# A nanobody against Thoeris protein ThsB

The target is the bacterial Thoeris protein ThsB, a TIR-like domain-containing protein.

Target sequence: MAYKNKVYVSMDADNDLRYYYLMKAWKQSDYTSFNFYDAHDINNIYDKSEASIKAGLQERFRKTKVFVLLVGEHTKYMYKYVRWEIEQAIKRKIPCIVVNLNGKRSEDQNRCPALMRDNLAVHISFNAKILQYALENWPEFDEKCRKEGKTGAYYYKENVYEKLGMY

Starting nanobody (both chains are numbered sequentially): QVQLQESGGGLVQAGGSLRLSCVASGRISRNTLWVWFRQAPGKERKFVAAIYQGLTDYAESVKGRFTISRDNAKNTVHLQMNSLKPEDTAVYYCHSEDTDTDDEYWGKGTQVTVSS

The predicted pose of the binder on its target:
């Protein structure tokens, strides 16, 4: 089953862009189809100011159903775009999925940006199967959590990963 | 204009090995994402492995058995396939994307058949 909702992917483009391109490889599969936005595409257009880039990104956020943050070694230090993107997702109450590039299956206190650590989000490892699972299941759980006043970091237990063939 | 050509497919017994190659004709940048996909008859096309700028990723079903590698000097990507199983039987497709231009290319595929 292919996930068809718009997904916004945020990452440290200076250090972690290659993980984003591996994710693009996943979406070429017939079973893992999702749409996502890439802030670096706007950076390739001539004579763009920070304000102009952010205005374009705001239009993408208007259409976004899920926000995905790739967390690497330097993600928490990226104040110009990554921090602003997290702020947009939080303001718009968009369901958030955090993907740990080091493979951790729960919140990484050292690497995760502070704003996201304080936010309602599920934290997963970098893998196509668990990302697809989270895209399909997390938004409904997020909605329930918000109605009940719950927040903070969530993670999937080992049996979820095992059922996906991940050990 | 880039064309991809796969080679190295064939018939092999379970437990055996094959090495697939994908050669690009024309200009290929260092910023090229390379992907192997496979498709069994009547099944969906599935991700197998990818390589981009030294970083690799594998489908769980092939992790530990398959290795993707790139020979930058020859514009070639390889898929070393060890400990082959009948479930690995499929047409294997090479795919590339130039991340500077967003140009995408597909090979015509090579058949891999693993007999029990």

All structures and binding outcomes here are computed predictions, and none comes from an experiment.

## 1. What does p.Gln53Glu/p.Glu97Phe do to the starting nanobody?

Result: The pair is predicted to improve binding, and this mutant becomes the parent. In CDR3, Glu97 forms a salt bridge with target Lys24, whereas Phe97 packs against both Lys24 and Tyr21. An aromatic ring plausibly suits tyrosine's ring and lysine's hydrocarbon stem. Binder Arg45 also gains a hydrogen bond to the backbone of target Gln28. CDR2 position 53 only grazes target Arg18 either way, though neither replacement is tested alone.

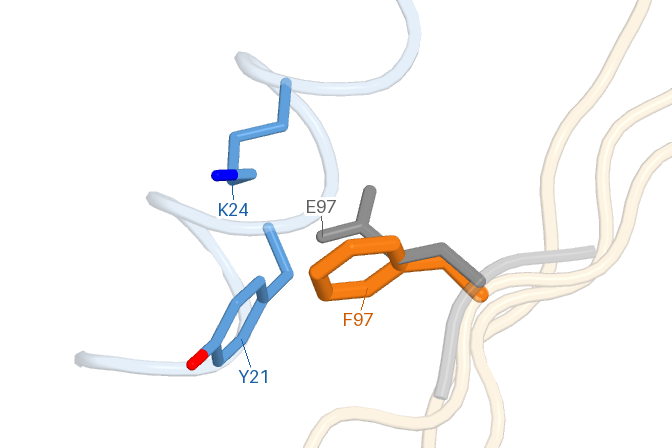
Replacement p.Glu97Phe beside target Tyr21 and Lys24, with the old side chain gray, the new one orange and target residues blue. In every panel, a dashed line is a polar contact in that particular model; the text follows the consensus of the predictions, so the two can differ.

## 2. How does p.Tyr52Asp/p.Leu55Phe fare in CDR2?

Result: A large predicted loss, so the parent stays. Its Tyr52 rests against target Arg18 and Tyr21, and its Leu55 against Arg18, Tyr19 and Leu22. The model cannot place the mutant reliably. Losing a ring at 52, adding bulk at 55, or both may disrupt packing on this helix.

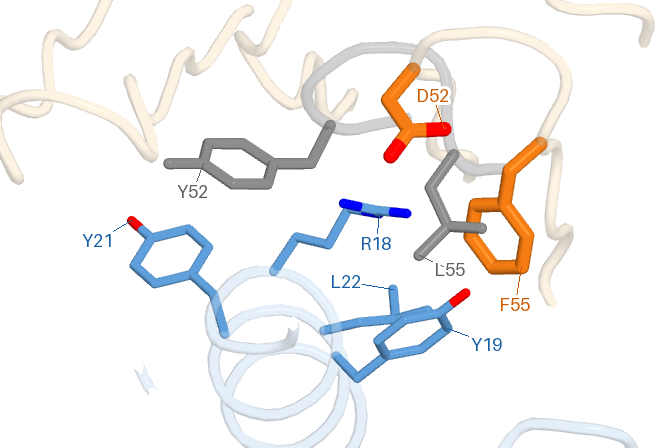
Replacements p.Leu55Phe and p.Tyr52Asp with target Arg18, Tyr19, Tyr21 and Leu22.

## 3. What about p.Val35Tyr/p.Leu55Phe?

Result: This mutant is predicted to impair binding severely and is dropped. The parent's CDR1 Val35 sits against target Ala25, where a tyrosine may lack room. With Leu55 also enlarged and no dependable docking, the cause remains open.

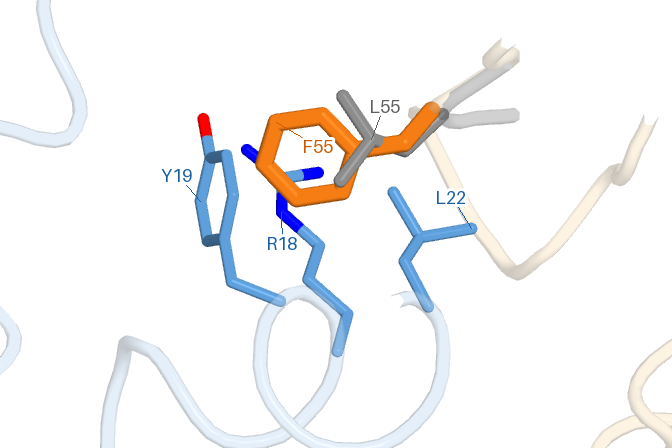
Replacement p.Leu55Phe, overlaid on the parent's pose, with target Arg18, Tyr19 and Leu22.

## 4. What follows from p.Ala50Val/p.Phe97Ile?

Result: Predicted binding diminishes sharply, and the parent is retained. Its CDR2 Ala50 just brushes target Leu22 and Ala25. Valine could crowd that spot, while isoleucine lacks the flat face that Phe97 offers target Tyr21 and Lys24. The mutant's placement is too uncertain to tell.

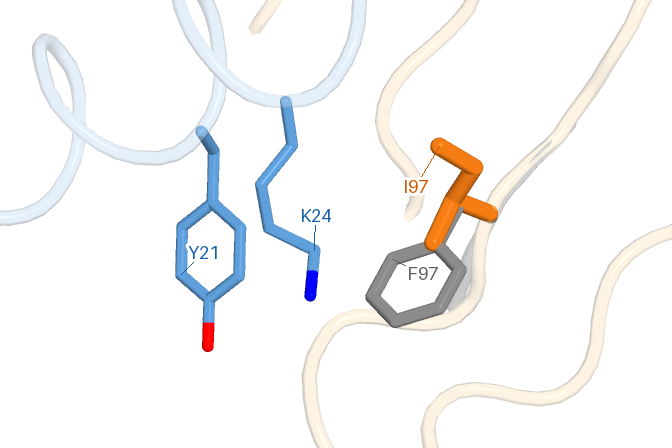
Replacement p.Phe97Ile, superimposed on the parent's pose, with target Tyr21 and Lys24.

## 5. What does p.Leu33Phe do in CDR1?

Result: This single replacement is predicted to be very harmful and is rejected. Leu33 packs against target Tyr21 and Ala25, but Phe33 yields no convincing complex. Both side chains are hydrophobic, so the ring's size or rigidity is the likely problem.

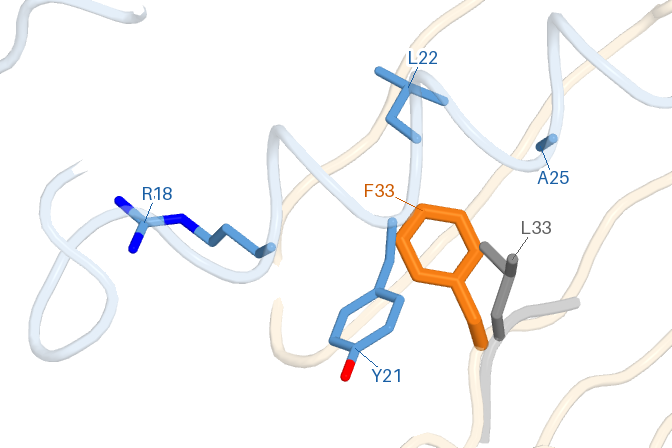
Replacement p.Leu33Phe among target Arg18, Tyr21, Leu22 and Ala25.

## 6. How does p.Leu33Phe/p.Thr56Val compare with the parent?

Result: It is a large predicted loss, again without reliable docking, and is discarded. The parent's CDR2 Thr56 makes only glancing contact with target Leu22. Phe33 is enough for such a loss, so little can be learned about Val56.

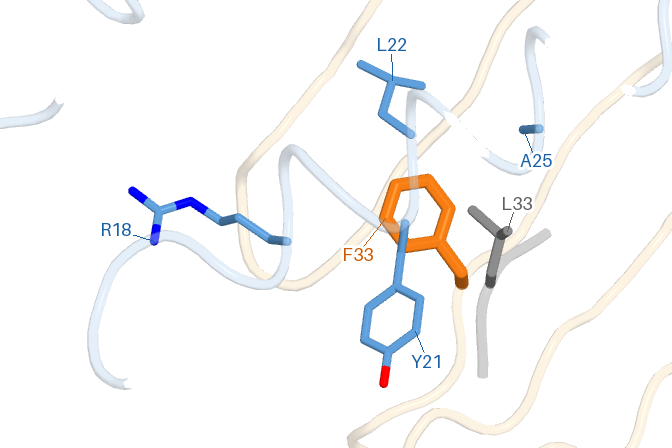
Replacement p.Leu33Phe with target Arg18, Tyr21, Leu22 and Ala25.

## 7. What happens with p.His95Tyr in CDR3?

Result: Tyrosine is predicted to boost binding and joins the parent. His95 hardly reaches target Gln28, whereas Tyr95 packs against it, probably because the longer aromatic side chain spans the gap. Elsewhere, binder Leu33 gains packing with target Lys24, binder Glu44 with target Tyr31, and binder Asp57 with target Trp26, suggesting a closer overall fit.

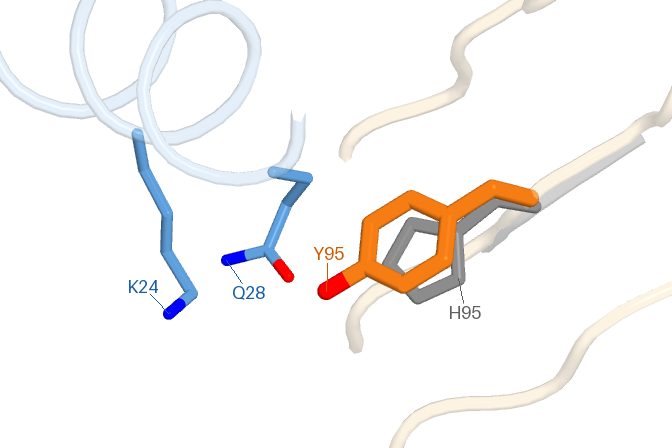
Replacement p.His95Tyr near target Lys24 and Gln28.

## 8. What is the effect of p.Leu33Phe/p.Asp102Ser?

Result: The pair is predicted to impair binding greatly and is not kept. Serine removes the negative charge that CDR3 Asp102 holds near target Asp38. However, the mutant also gives up Leu33, which now contacts target Tyr21, Lys24 and Ala25, and has no trustworthy binding position. Phe33 could mask any benefit.

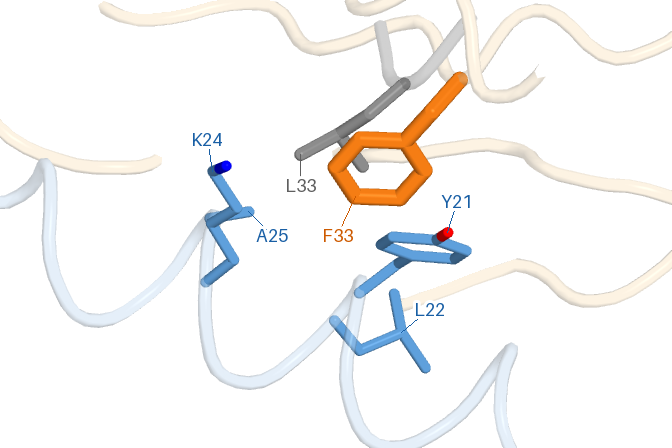
Replacement p.Leu33Phe alongside target Tyr21, Leu22, Lys24 and Ala25.

## 9. How does CDR2 respond to p.Ala50Leu/p.Leu55Glu?

Result: The mutant is a steep predicted loss, leaving the parent unchanged. No credible arrangement of the two proteins emerges. Leucine may overfill Ala50's place by target Leu22 and Ala25. Glu55 might pair with target Arg18, but would put charge where Leu55 also meets target Tyr19 and Leu22.

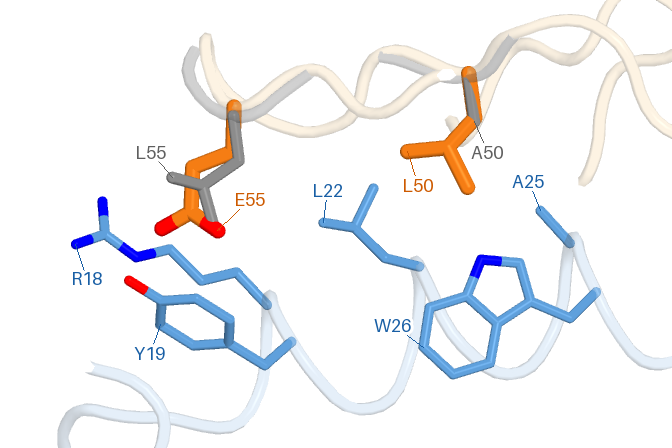
Replacements p.Leu55Glu and p.Ala50Leu, laid onto the parent's pose, with target Arg18, Tyr19, Leu22, Ala25 and Trp26.

## 10. What does p.Asn31Lys/p.Asp102Lys bring?

Result: A predicted gain, and both lysines enter the parent. Asp102 lies near the like-charged target Asp38, whereas Lys102 hydrogen-bonds to target Tyr21. Relieving repulsion while adding a bond is a plausible explanation. CDR1 position 31 has no lasting target contact before or after, but its contribution is not separated out.

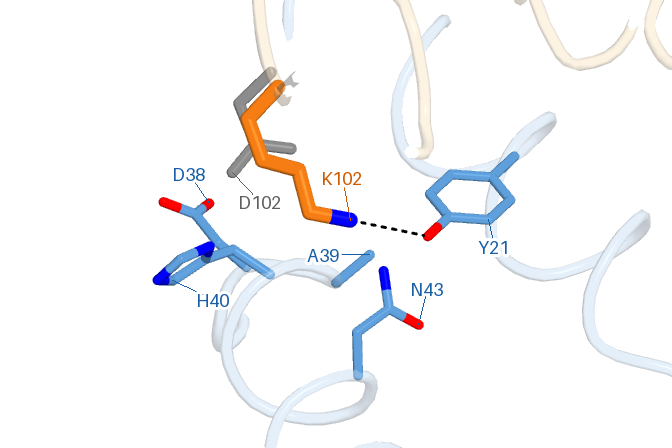
Replacement p.Asp102Lys with target Tyr21, Asp38, Ala39, His40 and Asn43.

## 11. What does p.Ala50Trp do?

Result: Tryptophan is predicted to be highly harmful and is set aside. Alanine lightly touches target Leu22 and Ala25, while the mutant cannot be docked with confidence. Together with the valine and leucine mutants, this suggests that position 50 has little spare room.

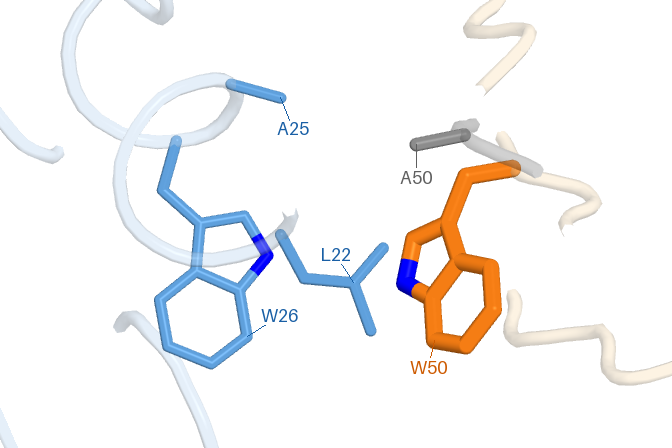
Replacement p.Ala50Trp facing target Leu22, Ala25 and Trp26.

## 12. How does p.Asp57Asn/p.Lys102Asp perform?

Result: It is predicted to diminish binding, so the parent stands. In CDR2, Asn57 preserves Asp57's packing on target Leu22 and Trp26 and its hydrogen bond to Trp26. Asp102 loses the bond to target Tyr21 and returns negative charge to the vicinity of target Asp38, making it the likelier cause.

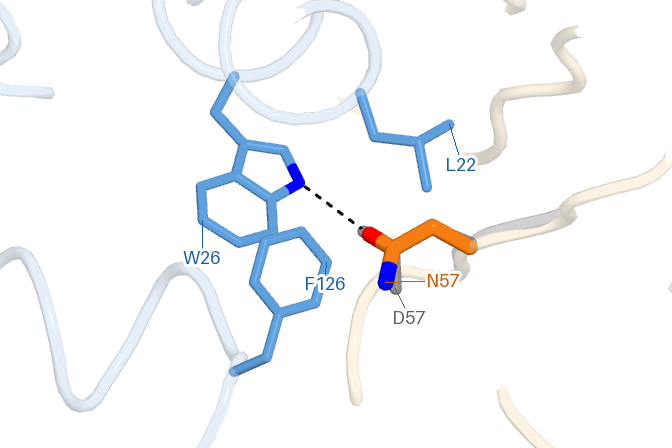
Replacement p.Asp57Asn with target Leu22, Trp26 and Phe126.

## 13. And p.Tyr52Asn/p.Lys102Glu?

Result: This pair is predicted to impair binding substantially and is abandoned. Asn52 still meets target Arg18 but loses target Tyr21. Glu102 forfeits the hydrogen bond to Tyr21 and sits near target Asp38, while binder Leu33 loses contact with target Lys24. Reduced packing and charge repulsion may both contribute.

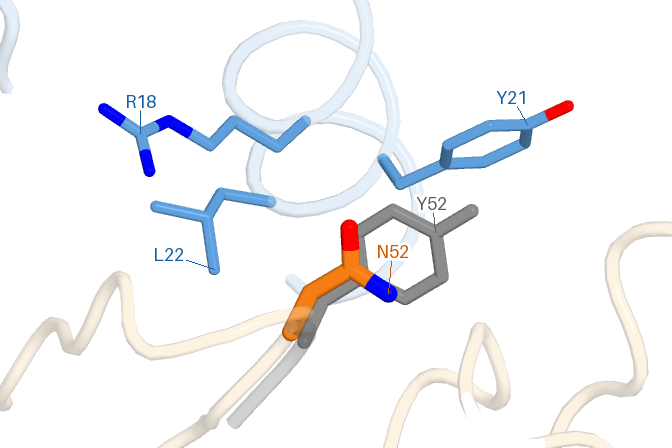
Replacement p.Tyr52Asn with target Arg18, Tyr21 and Leu22.

## 14. What comes of p.Tyr95Ala/p.Lys102Phe in CDR3?

Result: A major predicted loss, and the parent remains. Alanine is probably too short to reproduce Tyr95's packing on target Gln28, and phenylalanine's ring cannot make Lys102's hydrogen bond to target Tyr21. Without a dependable model of the complex, their shares are unknown.

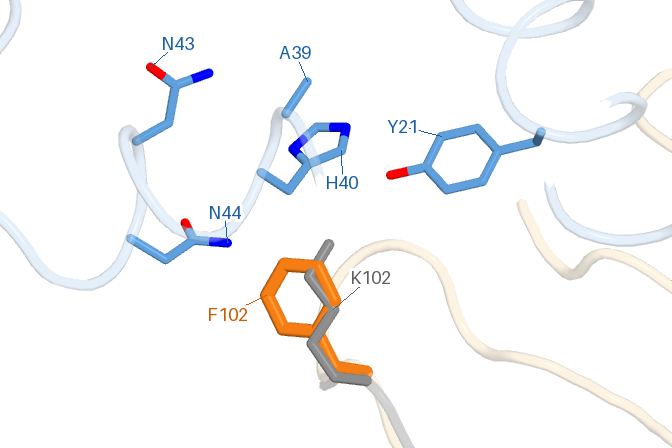
Replacement p.Lys102Phe with target Tyr21, Ala39, His40, Asn43 and Asn44.

## 15. What does p.Val35Phe/p.Lys102Ser change?

Result: The mutant is predicted to be very harmful and goes no further. Its position on the target is unresolved. Like tyrosine earlier, Phe35 may be too bulky for valine's place against target Ala25, and Ser102 may fall short of target Tyr21.

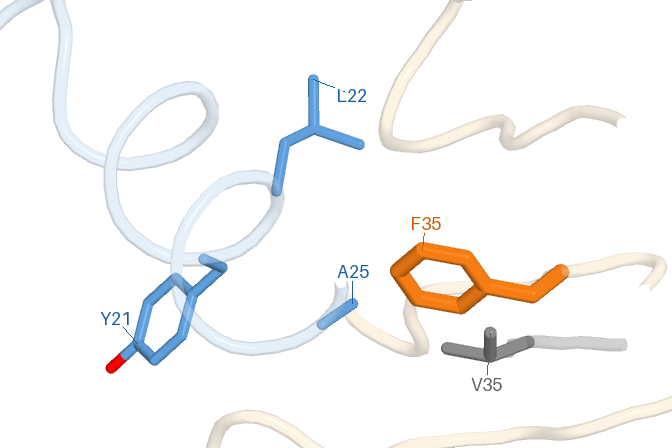
Replacement p.Val35Phe near target Tyr21, Leu22 and Ala25.

## 16. What difference does p.Leu33Ile make?

Result: Isoleucine is predicted to diminish binding greatly, so leucine stays. Leu33 packs against target Tyr21, Lys24 and Ala25, but Ile33 keeps only Tyr21. These residues are isomers that branch at different points, which suggests that shape matters here as well as size.

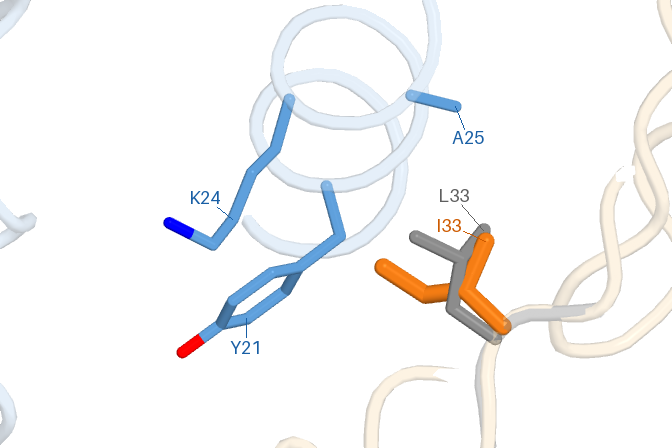
Replacement p.Leu33Ile with target Tyr21, Lys24 and Ala25.

## 17. How does p.Leu33Phe/p.Phe97Asp fare?

Result: It is another large predicted loss and is not adopted. Asp97 could in principle pair with target Lys24, but removes the ring that packs on Lys24 and Tyr21. As with every Phe33 mutant, docking is unreliable, so aspartate cannot be judged separately.

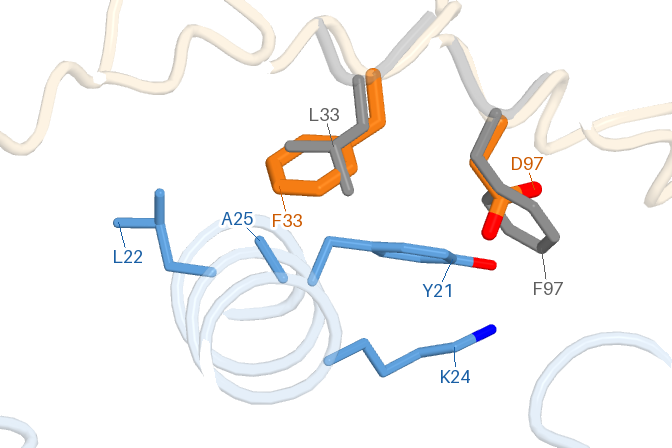
Replacements p.Leu33Phe and p.Phe97Asp with target Tyr21, Leu22, Lys24 and Ala25.

## Which design comes out best?

Mutant 10 does, carrying p.Asn31Lys/p.Gln53Glu/p.His95Tyr/p.Glu97Phe/p.Asp102Lys relative to the start. It is predicted to improve binding greatly over the starting nanobody, with moderate confidence in the modelled interface.

Final sequence: QVQLQESGGGLVQAGGSLRLSCVASGRISRKTLWVWFRQAPGKERKFVAAIYEGLTDYAESVKGRFTISRDNAKNTVHLQMNSLKPEDTAVYYCYSFDTDTKDEYWGKGTQVTVSS

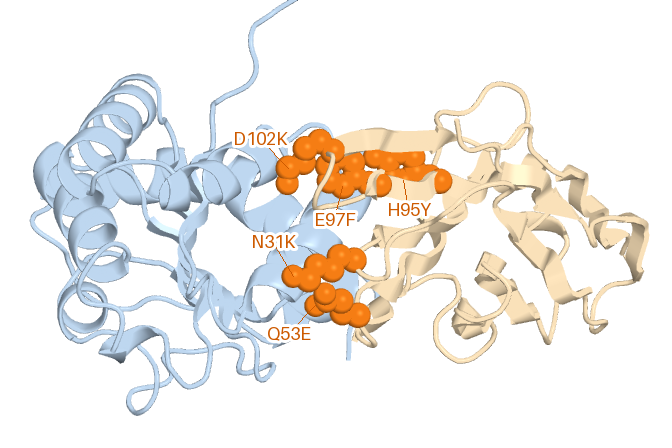
The whole final complex, with the target pale blue, the binder pale orange and side chains that differ from the start as orange spheres.

## What does this target want from a binder?

The predictions favor close packing along the target's helical face from Arg18 to Gln28. Binder Leu33 covers target Tyr21, Lys24 and Ala25, with compact Val35 and Ala50 nearby. Binder Tyr52 and Leu55 supply aromatic and aliphatic packing around target Arg18. In CDR3, the preferred residues are Tyr95 against target Gln28, Phe97 against target Tyr21 and Lys24, and Lys102 hydrogen-bonded to target Tyr21. Of these three, only Tyr95 is introduced alone.

Binder position 57 hydrogen-bonds to target Trp26 as either aspartate or asparagine. Binder Thr99 and framework Phe37, Glu44, Arg45, Phe47 and Glu60 complete the interface, but alternatives there are untested.

The clearest things to avoid, by these predictions, are phenylalanine or isoleucine at binder position 33 and tryptophan at 50. Paired replacements also argue, less firmly, against rings at 35, small polar residues at 52, phenylalanine or glutamate at 55, and an acidic residue at 102 near target Asp38.